The binder covers a largely helical surface of a MarR family transcriptional regulator from Alphaproteobacteria, where a helix bearing small, greasy and charged side chains lies beside a hydrophobic patch. The binder is a nanobody, numbered sequentially along its chain rather than by an antibody scheme. All structures and outcomes here are computed, not measured, and real binding may differ.

Target sequence: MHMLGRLRAKHFYTPVMADRAMDVMLSLFVGELQSSPVSDTALAVGNMLSPEEATAVIDRLVQAGLVAVSGEEPERRTVGLTPLGSARMRSYVSDYPDV

Starting nanobody: QVQLQESGGGLVQPGGSLRLSCAASGRISSKSLMSWFRQAPGKEREFVAVAGRGGAGTFYADSVQGRFTVSRDDAKNTVYLQMNSLKPEDTAVYYCAIFNGRSVFDPPDYWGQGTQVTVSA

Computed backbone of the complex, before any changes:
């Protein structure tokens, strides 16, 4: 097990969940910058998540108001940043300009 | 340690305009986001608009896009919300809020007490 799996996030998430949520947010931010729609399946595969893990992360981000999902059919839904999510990611990456 | 003071709420007719202000006392981050939320009676608080420092972009909920303009005066630590073409469904308590932390996932660090906006004939 890699050491990242044993670290605890300061924000009351498990270390694994916090890492997964940021990876998903970064994927969506890149998709937004490239005008490339991102499906929930692409997020799962690209971030090495099972369908259940991806759903859990996405649901948490929807509850936080950072992400929205469109479409009704499994594996055909589009996931994107909300306006607030875009603002938060833009502020975040300005601290890390090589992202 | 940051206190937020909203002002500018009131009663206005449909189609009218109001300008809200919110001044922050105390130190806020150079990466802060100053934002507006609103809560109508019996509904959950919802995002309205957000502005980053120094012209770093503005973002709006779909329901207000094109009608509302958020702006900041960073020298005064003040955020404004210009509300035009007001509709009865804009009736709510409007809250100023600051995202001052470094985590993308944290809720706003500071909230104002709210200012009432009522749009009715």
């Amino acid at each position: 097990m890699h050491m990242l799996g044993r670290l605890r996030a300061k924000h009351f998430y498990t270390p694994v969940m916090a890492d997964r949520a940021m990876d998903v947010m970064l994927s969506l931010f890149v998709g937004e910058l490239q005008s490339s729609p991102v499906s929930d399946t692409a997020l799962a595969v690209g971030n090495m998540l099972s369908p259940e893990e991806a759903t859990a992360v996405i649901d948490r981000l929807v509850q936080a108001g950072l992400v929205a999902v469109s479409g009704e059919e499994p594996e055909r839904r589009t996931v994107g940043l909300t306006p607030l999510g875009s603002a938060r990611m833009r502020s975040y990456v300005s601290d890390y300009p090589d992202v | 340690q940051v206190q937020l003071q909203e002002s500018g709420g009131g009663l206005v007719q449909p189609g009218g305009s109001l300008r809200l202000s919110c001044a922050a006392s105390g130190r806020i981050s150079s990466k802060s986001l100053m934002s507006w939320f609103r809560q109508a009676p019996g509904k959950e608080r919802e995002f309205v608009a957000v502005a980053g420092r120094g012209g770093a972009g503005t973002f709006y909920a779909d329901s207000v896009q094109g009608r509302f303009t958020v702006s900041r005066d960073d020298a005064k630590n003040t955020v404004y919300l210009q509300m035009n073409s007001l509709k009865p469904e804009d009736t709510a308590v409007y809250y100023c809020a600051i995202f001052n932390g470094r985590s993308v996932f944290d809720p706003p660090d500071y909230w104002g007490q709210g200012t009432q906006v009522t749009v009715s004939a």

At the start, binder Leu33, Phe47, Phe59 and Phe99 rest on the target helix running from Pro83, while binder Val104 and Phe105 reach the patch around target Met22. Each round makes replacements in the working design, the best nanobody so far, and is compared with it.

What does p.Lys31Leu do in CDR1? Predicted affinity is essentially unchanged, and the replacement is not kept. Leucine adds contact with target Asp95 and retains the hydrogen bond to target Ser91, which comes from the backbone and needs no particular side chain.

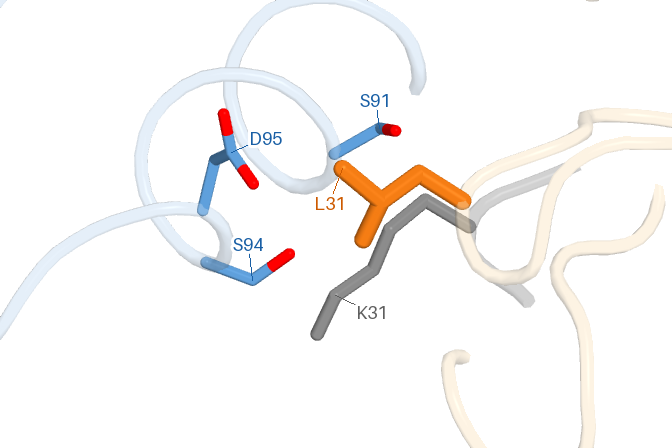
The p.Lys31Leu replacement beside target Ser91, Ser94 and Asp95, with the old side chain gray, the new one orange and target residues blue. These views use one predicted model apiece and draw its polar contacts as dashes; the discussion ignores those that don't recur across predictions.

How does p.Lys31Asn + p.Phe99Thr + p.Arg102Ile fare? It is predicted to bind far more weakly and is dropped. Beforehand, binder Lys31 bonds to target Ser91, binder Phe99 lies against target Leu84 and Arg88, and binder Arg102 grazes target Tyr92. The variant cannot be placed reliably, so losing the ring is only one possible cause.

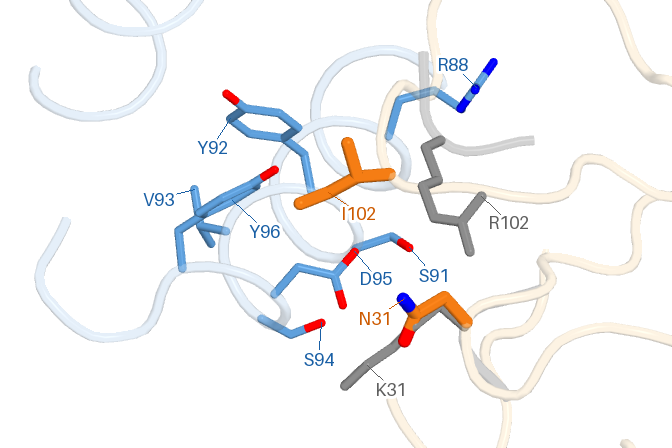
Overlaid on the earlier pose, p.Lys31Asn + p.Arg102Ile near target Arg88, Ser91, Tyr92 and Asp95.

What follows from p.Phe99Met + p.Phe105Tyr in CDR3? Predicted affinity decreases sharply, so both phenylalanines stay. Binder Phe105 sits among target Ala21, Met22, Met25, Leu61 and Leu66. Burying a hydroxyl there could be costly, as could a flexible chain at binder position 99, but no dependable pose emerges to check either idea.

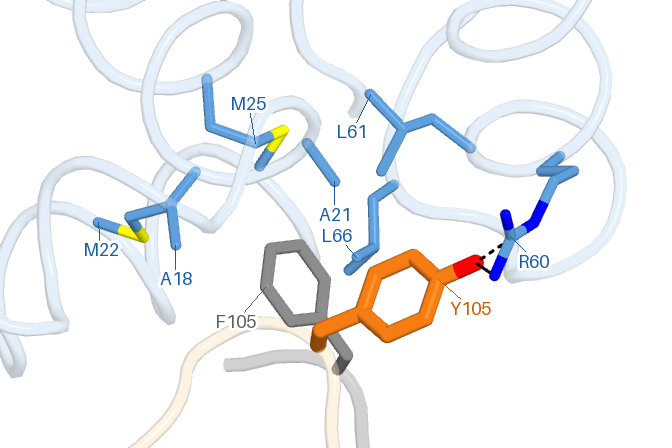
The p.Phe105Tyr replacement among target Ala21, Met22, Met25, Leu61 and Leu66.

And p.Phe59Val + p.Asp106Ser? The predicted effect is negative, and neither is kept. In CDR2, valine still reaches target Pro83 and Ala87 but gives up the ring's contacts with Ser86 and Arg90. Serine preserves the backbone bond to target Arg88. Elsewhere, binder Lys31 loses target Ser91 and binder Leu33 loses target Ala87, suggesting a looser fit along the helix.

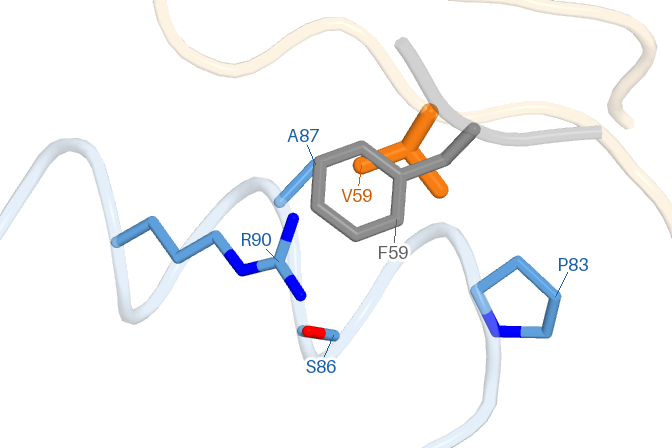
The p.Phe59Val replacement against target Pro83, Ser86, Ala87 and Arg90.

What happens with p.Phe59Tyr + p.Phe105Leu? The variant is predicted to bind more tightly and becomes the working design. Tyrosine keeps a ring on the helix and hydrogen-bonds to target Arg90. Leucine stays on target Ala21 and Met22, trading Met25, Leu61 and Leu66 for Phe12 and Ala18. Binder Ser29, Ser30 and Lys31 also gain hydrogen bonds to target Asp98 and the backbones of Pro97 and Tyr96, respectively. Neither replacement can be credited alone.

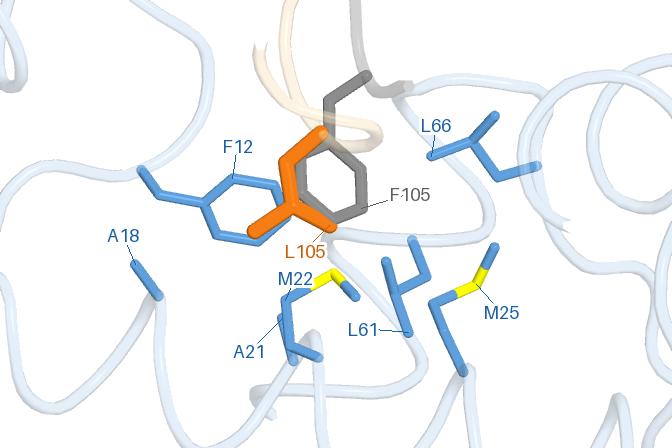
The p.Phe105Leu replacement among target Phe12, Ala18, Ala21, Met22 and Met25.

How does that site respond to p.Leu105His? Predicted affinity decreases greatly, and leucine stays. Histidine hydrogen-bonds to the backbone of target Ala18 but no longer touches Phe12, while binder Lys31 loses its bond to target Tyr96. The new bond probably cannot repay the cost of taking a polar ring out of water into hydrophobic surroundings.

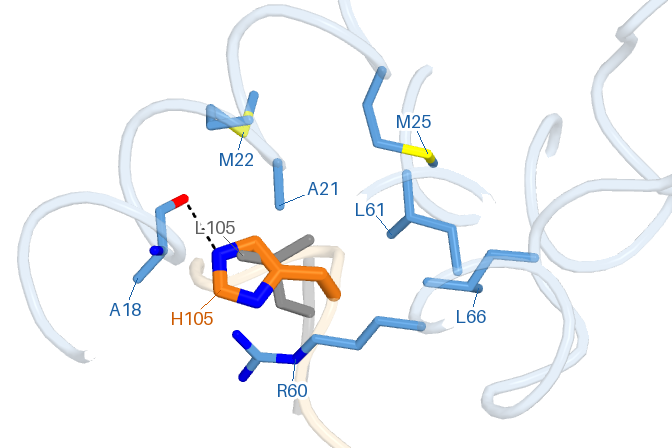
The p.Leu105His replacement near target Ala18, Ala21 and Met22.

What comes of p.Lys31Ser + p.Tyr59Phe + p.Ser103Tyr? This combination is predicted to bind more weakly and is set aside. The backbone bonds to target Ser91 and Arg88 survive, but the hydrogen bonds to target Arg90, Tyr96, Pro97 and Asp98 disappear. These polar losses may together account for the decline.

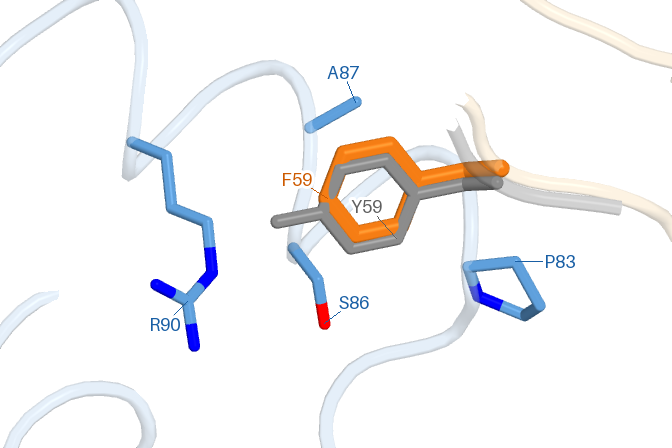
The p.Tyr59Phe replacement beside target Pro83, Ser86, Ala87 and Arg90.

What about p.Leu33Phe + p.Asp106Leu? The predicted effect is strongly negative, and the working design stands. Binder Leu33 normally nestles against target Ala87, Arg88 and Ser91, while binder Asp106 bonds to that arginine through its backbone. A ring might crowd the helix, or the lost charge might matter, but the variant's placement is too uncertain to tell.

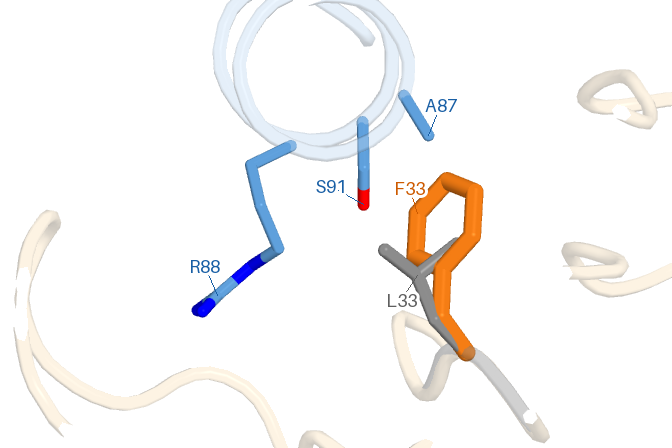
Overlaid on the earlier pose, p.Leu33Phe near target Ala87, Arg88 and Ser91.

What does p.Gly52Leu do in CDR2? Predicted affinity increases, and leucine is carried forward. Glycine makes no lasting contact, whereas leucine lies across target Ala87, Arg90 and Ser91. Covering this stretch of helix apparently outweighs the accompanying loss of hydrogen bonds to target Arg90, Tyr96 and Asp98.

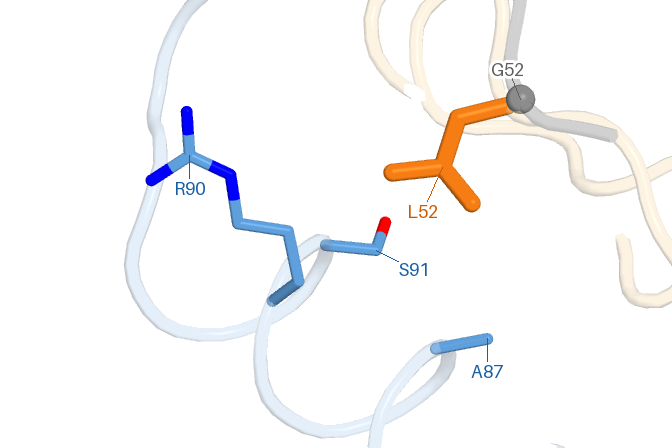
The p.Gly52Leu replacement facing target Ala87, Arg90 and Ser91.

How does p.Ser103Thr fare in CDR3? The predicted effect is neutral, so serine stays. Both residues bond to target Arg88 through the backbone, which an extra methyl group need not disturb. A salt bridge appears between binder Asp106 and target Lys10, without evident benefit.

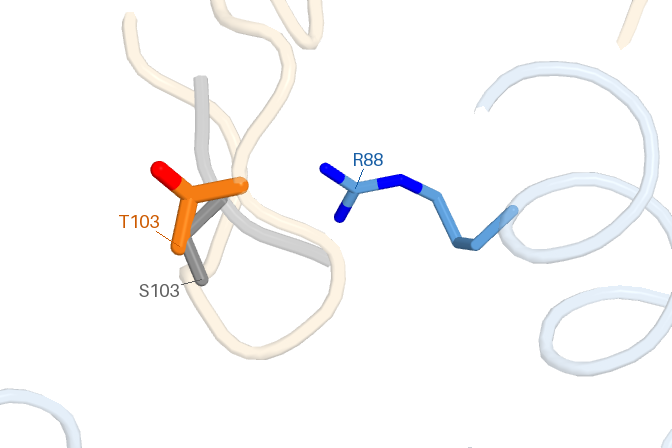
The p.Ser103Thr replacement beside target Arg88.

What follows from p.Tyr59Val + p.Pro107Ile? The pair is predicted to bind much more weakly and is discarded. Valine falls short of target Ser86, and isoleucine only brushes target Arg8, where proline rests. Binder Leu33 and Leu52 also lose helix contacts. Removing both a broad ring and a loop-stiffening proline may unsettle their neighbours.

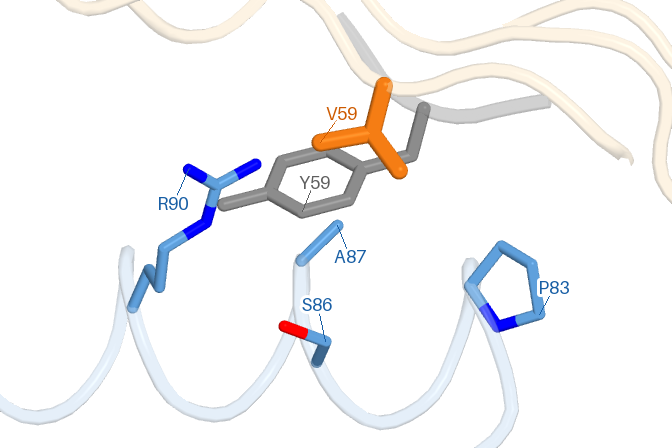
The p.Tyr59Val replacement against target Pro83, Ser86, Ala87 and Arg90.

And p.Phe99Leu + p.Leu105Gly + p.Asp106Glu? Predicted affinity decreases, and none is adopted in this round. Leucine keeps the ring's contacts with target Leu84 and Arg88, but glycine, lacking a side chain, merely skims the hydrophobic patch. The nanobody shifts, and binder positions 104 and 106 lose their backbone bonds to target Arg88. New helix contacts from binder Val50 and Gly101 seem not to compensate.

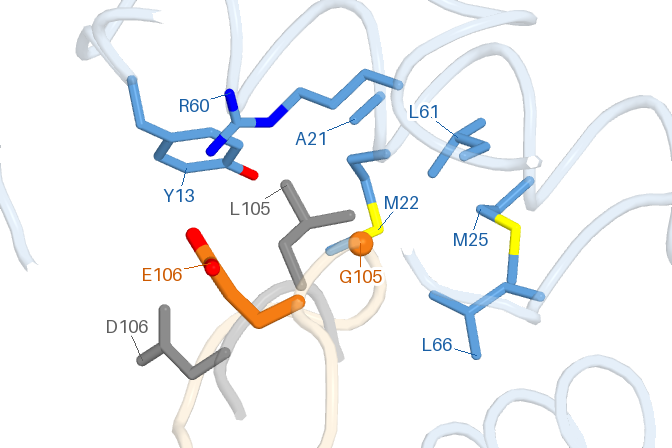
The p.Leu105Gly + p.Asp106Glu replacements near target Ala21, Met22, Arg60, Leu61 and Leu66.

What happens with p.Gly55Asn + p.Tyr59Ile + p.Asp106Gly? The predicted effect is heavily negative, leaving the working design as it is. Binder position 55 remains without steady contact, isoleucine touches the same residues as tyrosine, and glycine keeps the backbone bond to target Arg88. The harm may be indirect, since binder Leu33 and Leu52 both lose target Ala87, and the latter also loses target Arg90.

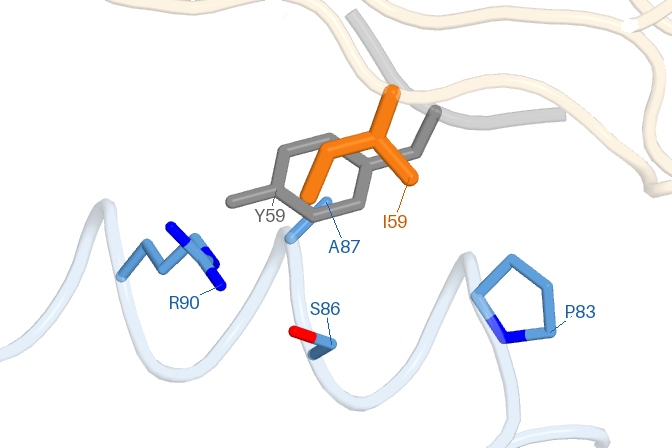
The p.Tyr59Ile replacement beside target Pro83, Ser86, Ala87 and Arg90.

What comes of p.Leu52Ile? The variant is predicted to bind about as tightly, and leucine is retained. Both isomers cover target Ala87, Arg90 and Ser91, suggesting that hydrophobic bulk matters more here than where the chain branches.

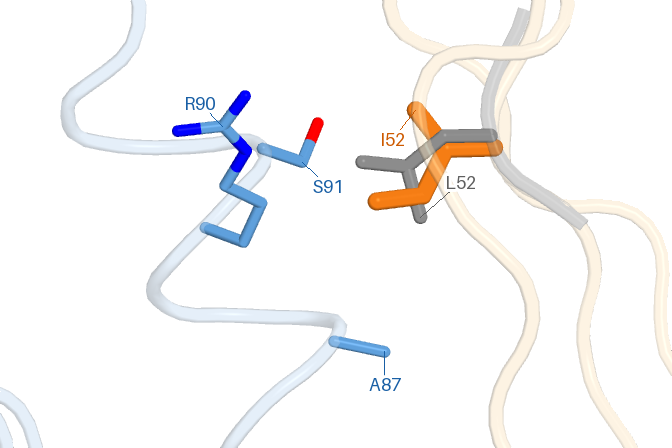
The p.Leu52Ile replacement facing target Ala87, Arg90 and Ser91.

How does p.Gly55Arg + p.Leu105Gln + p.Pro107Leu fare? Predicted affinity decreases steeply, and the set is dropped. Arginine finds no stable partner, and binder position 107 loses target Arg8. Where binder Leu105 sits against target Tyr13, Ala18, Ala21 and Met22, glutamine makes only glancing contact. This fits a patch that disfavors polar groups, though glutamine's share is not isolated.

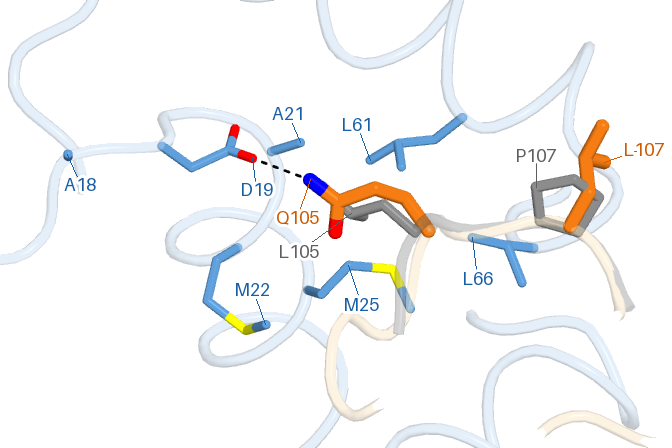
The p.Leu105Gln + p.Pro107Leu replacements near target Ala18, Ala21, Met22 and Leu66.

What does p.Tyr59Phe do alone? Predicted affinity holds level, and tyrosine stays. Phenylalanine covers the same target Pro83, Ser86 and Ala87, and picks up target Arg90 as binder Leu52 lets it go. Tyrosine's hydrogen bond is already absent in this working design, so the ring is probably what counts.

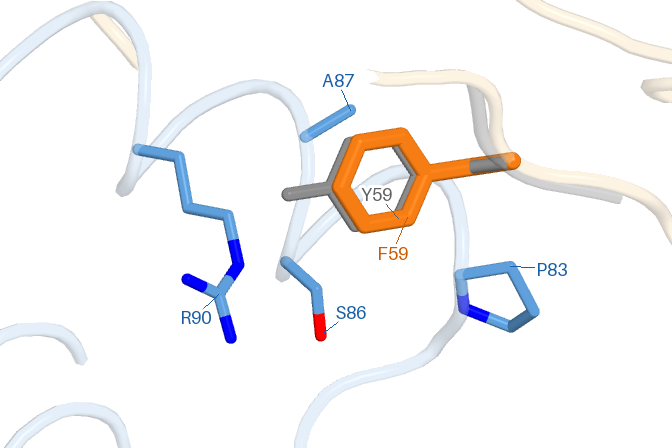
The p.Tyr59Phe replacement with target Pro83, Ser86, Ala87 and Arg90.

What about p.Leu33Phe + p.Phe99Tyr + p.Pro107Val? The variant is predicted to bind far more weakly and is not kept. Binder Leu33 and Phe99 both adjoin target Arg88, so enlarging them might crowd it, while valine displaces the proline that meets target Arg8. Without a trustworthy pose, crowding remains conjecture.

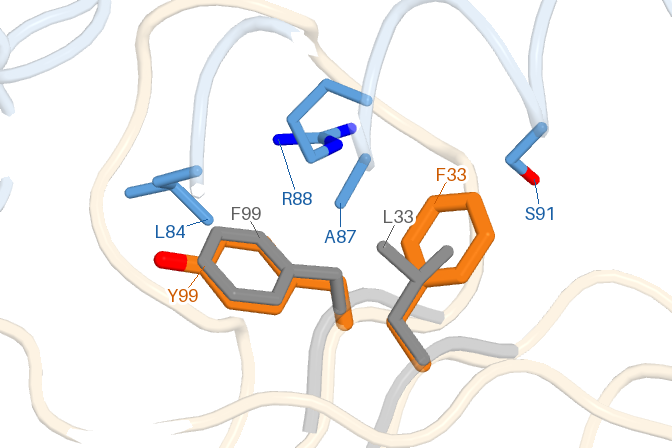
Overlaid on the earlier pose, p.Leu33Phe + p.Phe99Tyr near target Leu84, Ala87, Arg88 and Ser91.

What follows from p.Arg53Pro + p.Phe99Leu + p.Ser103Thr? The predicted effect is positive, and all three enter the working design. Leucine keeps target Arg88 but leaves target Leu84, which binder Phe37 now touches. Threonine adds a side-chain hydrogen bond to target Arg88, and binder Asn100 and Gly101 gain backbone bonds to target Arg88 and Ser91, respectively. Proline, like the arginine before it, makes no steady contact. CDR3 may settle better around the smaller leucine, but threonine alone was neutral earlier, and the credit belongs to the combination.

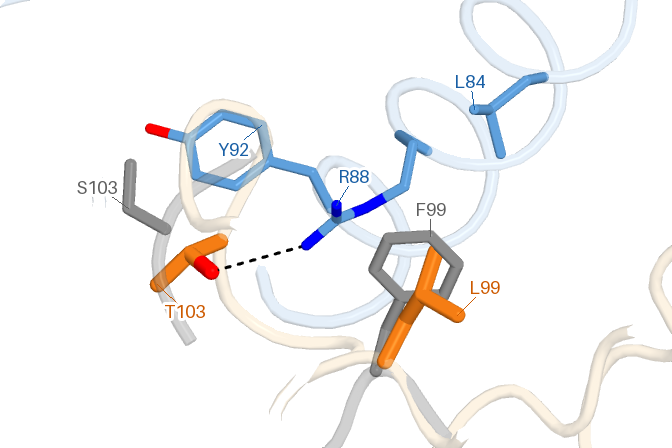
The p.Phe99Leu + p.Ser103Thr replacements around target Leu84, Arg88 and Tyr92.

The best design overall carries p.Gly52Leu + p.Arg53Pro + p.Phe59Tyr + p.Phe99Leu + p.Ser103Thr + p.Phe105Leu. It is predicted to bind far more tightly than the starting nanobody, with a confidently modelled interface.

Final nanobody: QVQLQESGGGLVQPGGSLRLSCAASGRISSKSLMSWFRQAPGKEREFVAVALPGGAGTYYADSVQGRFTVSRDDAKNTVYLQMNSLKPEDTAVYYCAILNGRTVLDPPDYWGQGTQVTVSA

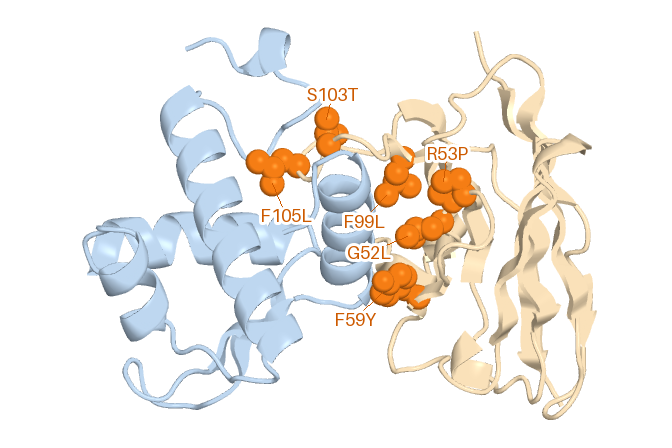
The whole final complex, with the target pale blue, the binder pale orange and side chains that differ from the start as orange spheres.

Against this target, the predictions favor a binder that covers the helix with hydrophobic side chains: leucine at binder position 33, leucine or isoleucine at 52, and tyrosine or phenylalanine at 59, supported by framework Phe37 and Phe47. They favor a CDR3 that surrounds target Arg88 with backbone hydrogen bonds, as seen with binder Pro53, Leu99 and Thr103 together, and that presents nonpolar Val104 and Leu105 to the patch around target Met22. Binder Lys31 and Arg102 add salt bridges to target Asp95, though their worth is untested in the final design.

The clearest thing to avoid is a polar side chain at binder position 105. Valine or isoleucine at 59, phenylalanine at 33, and replacing binder Asp106 or Pro107 also look unfavorable, but those warnings rest on combined replacements only.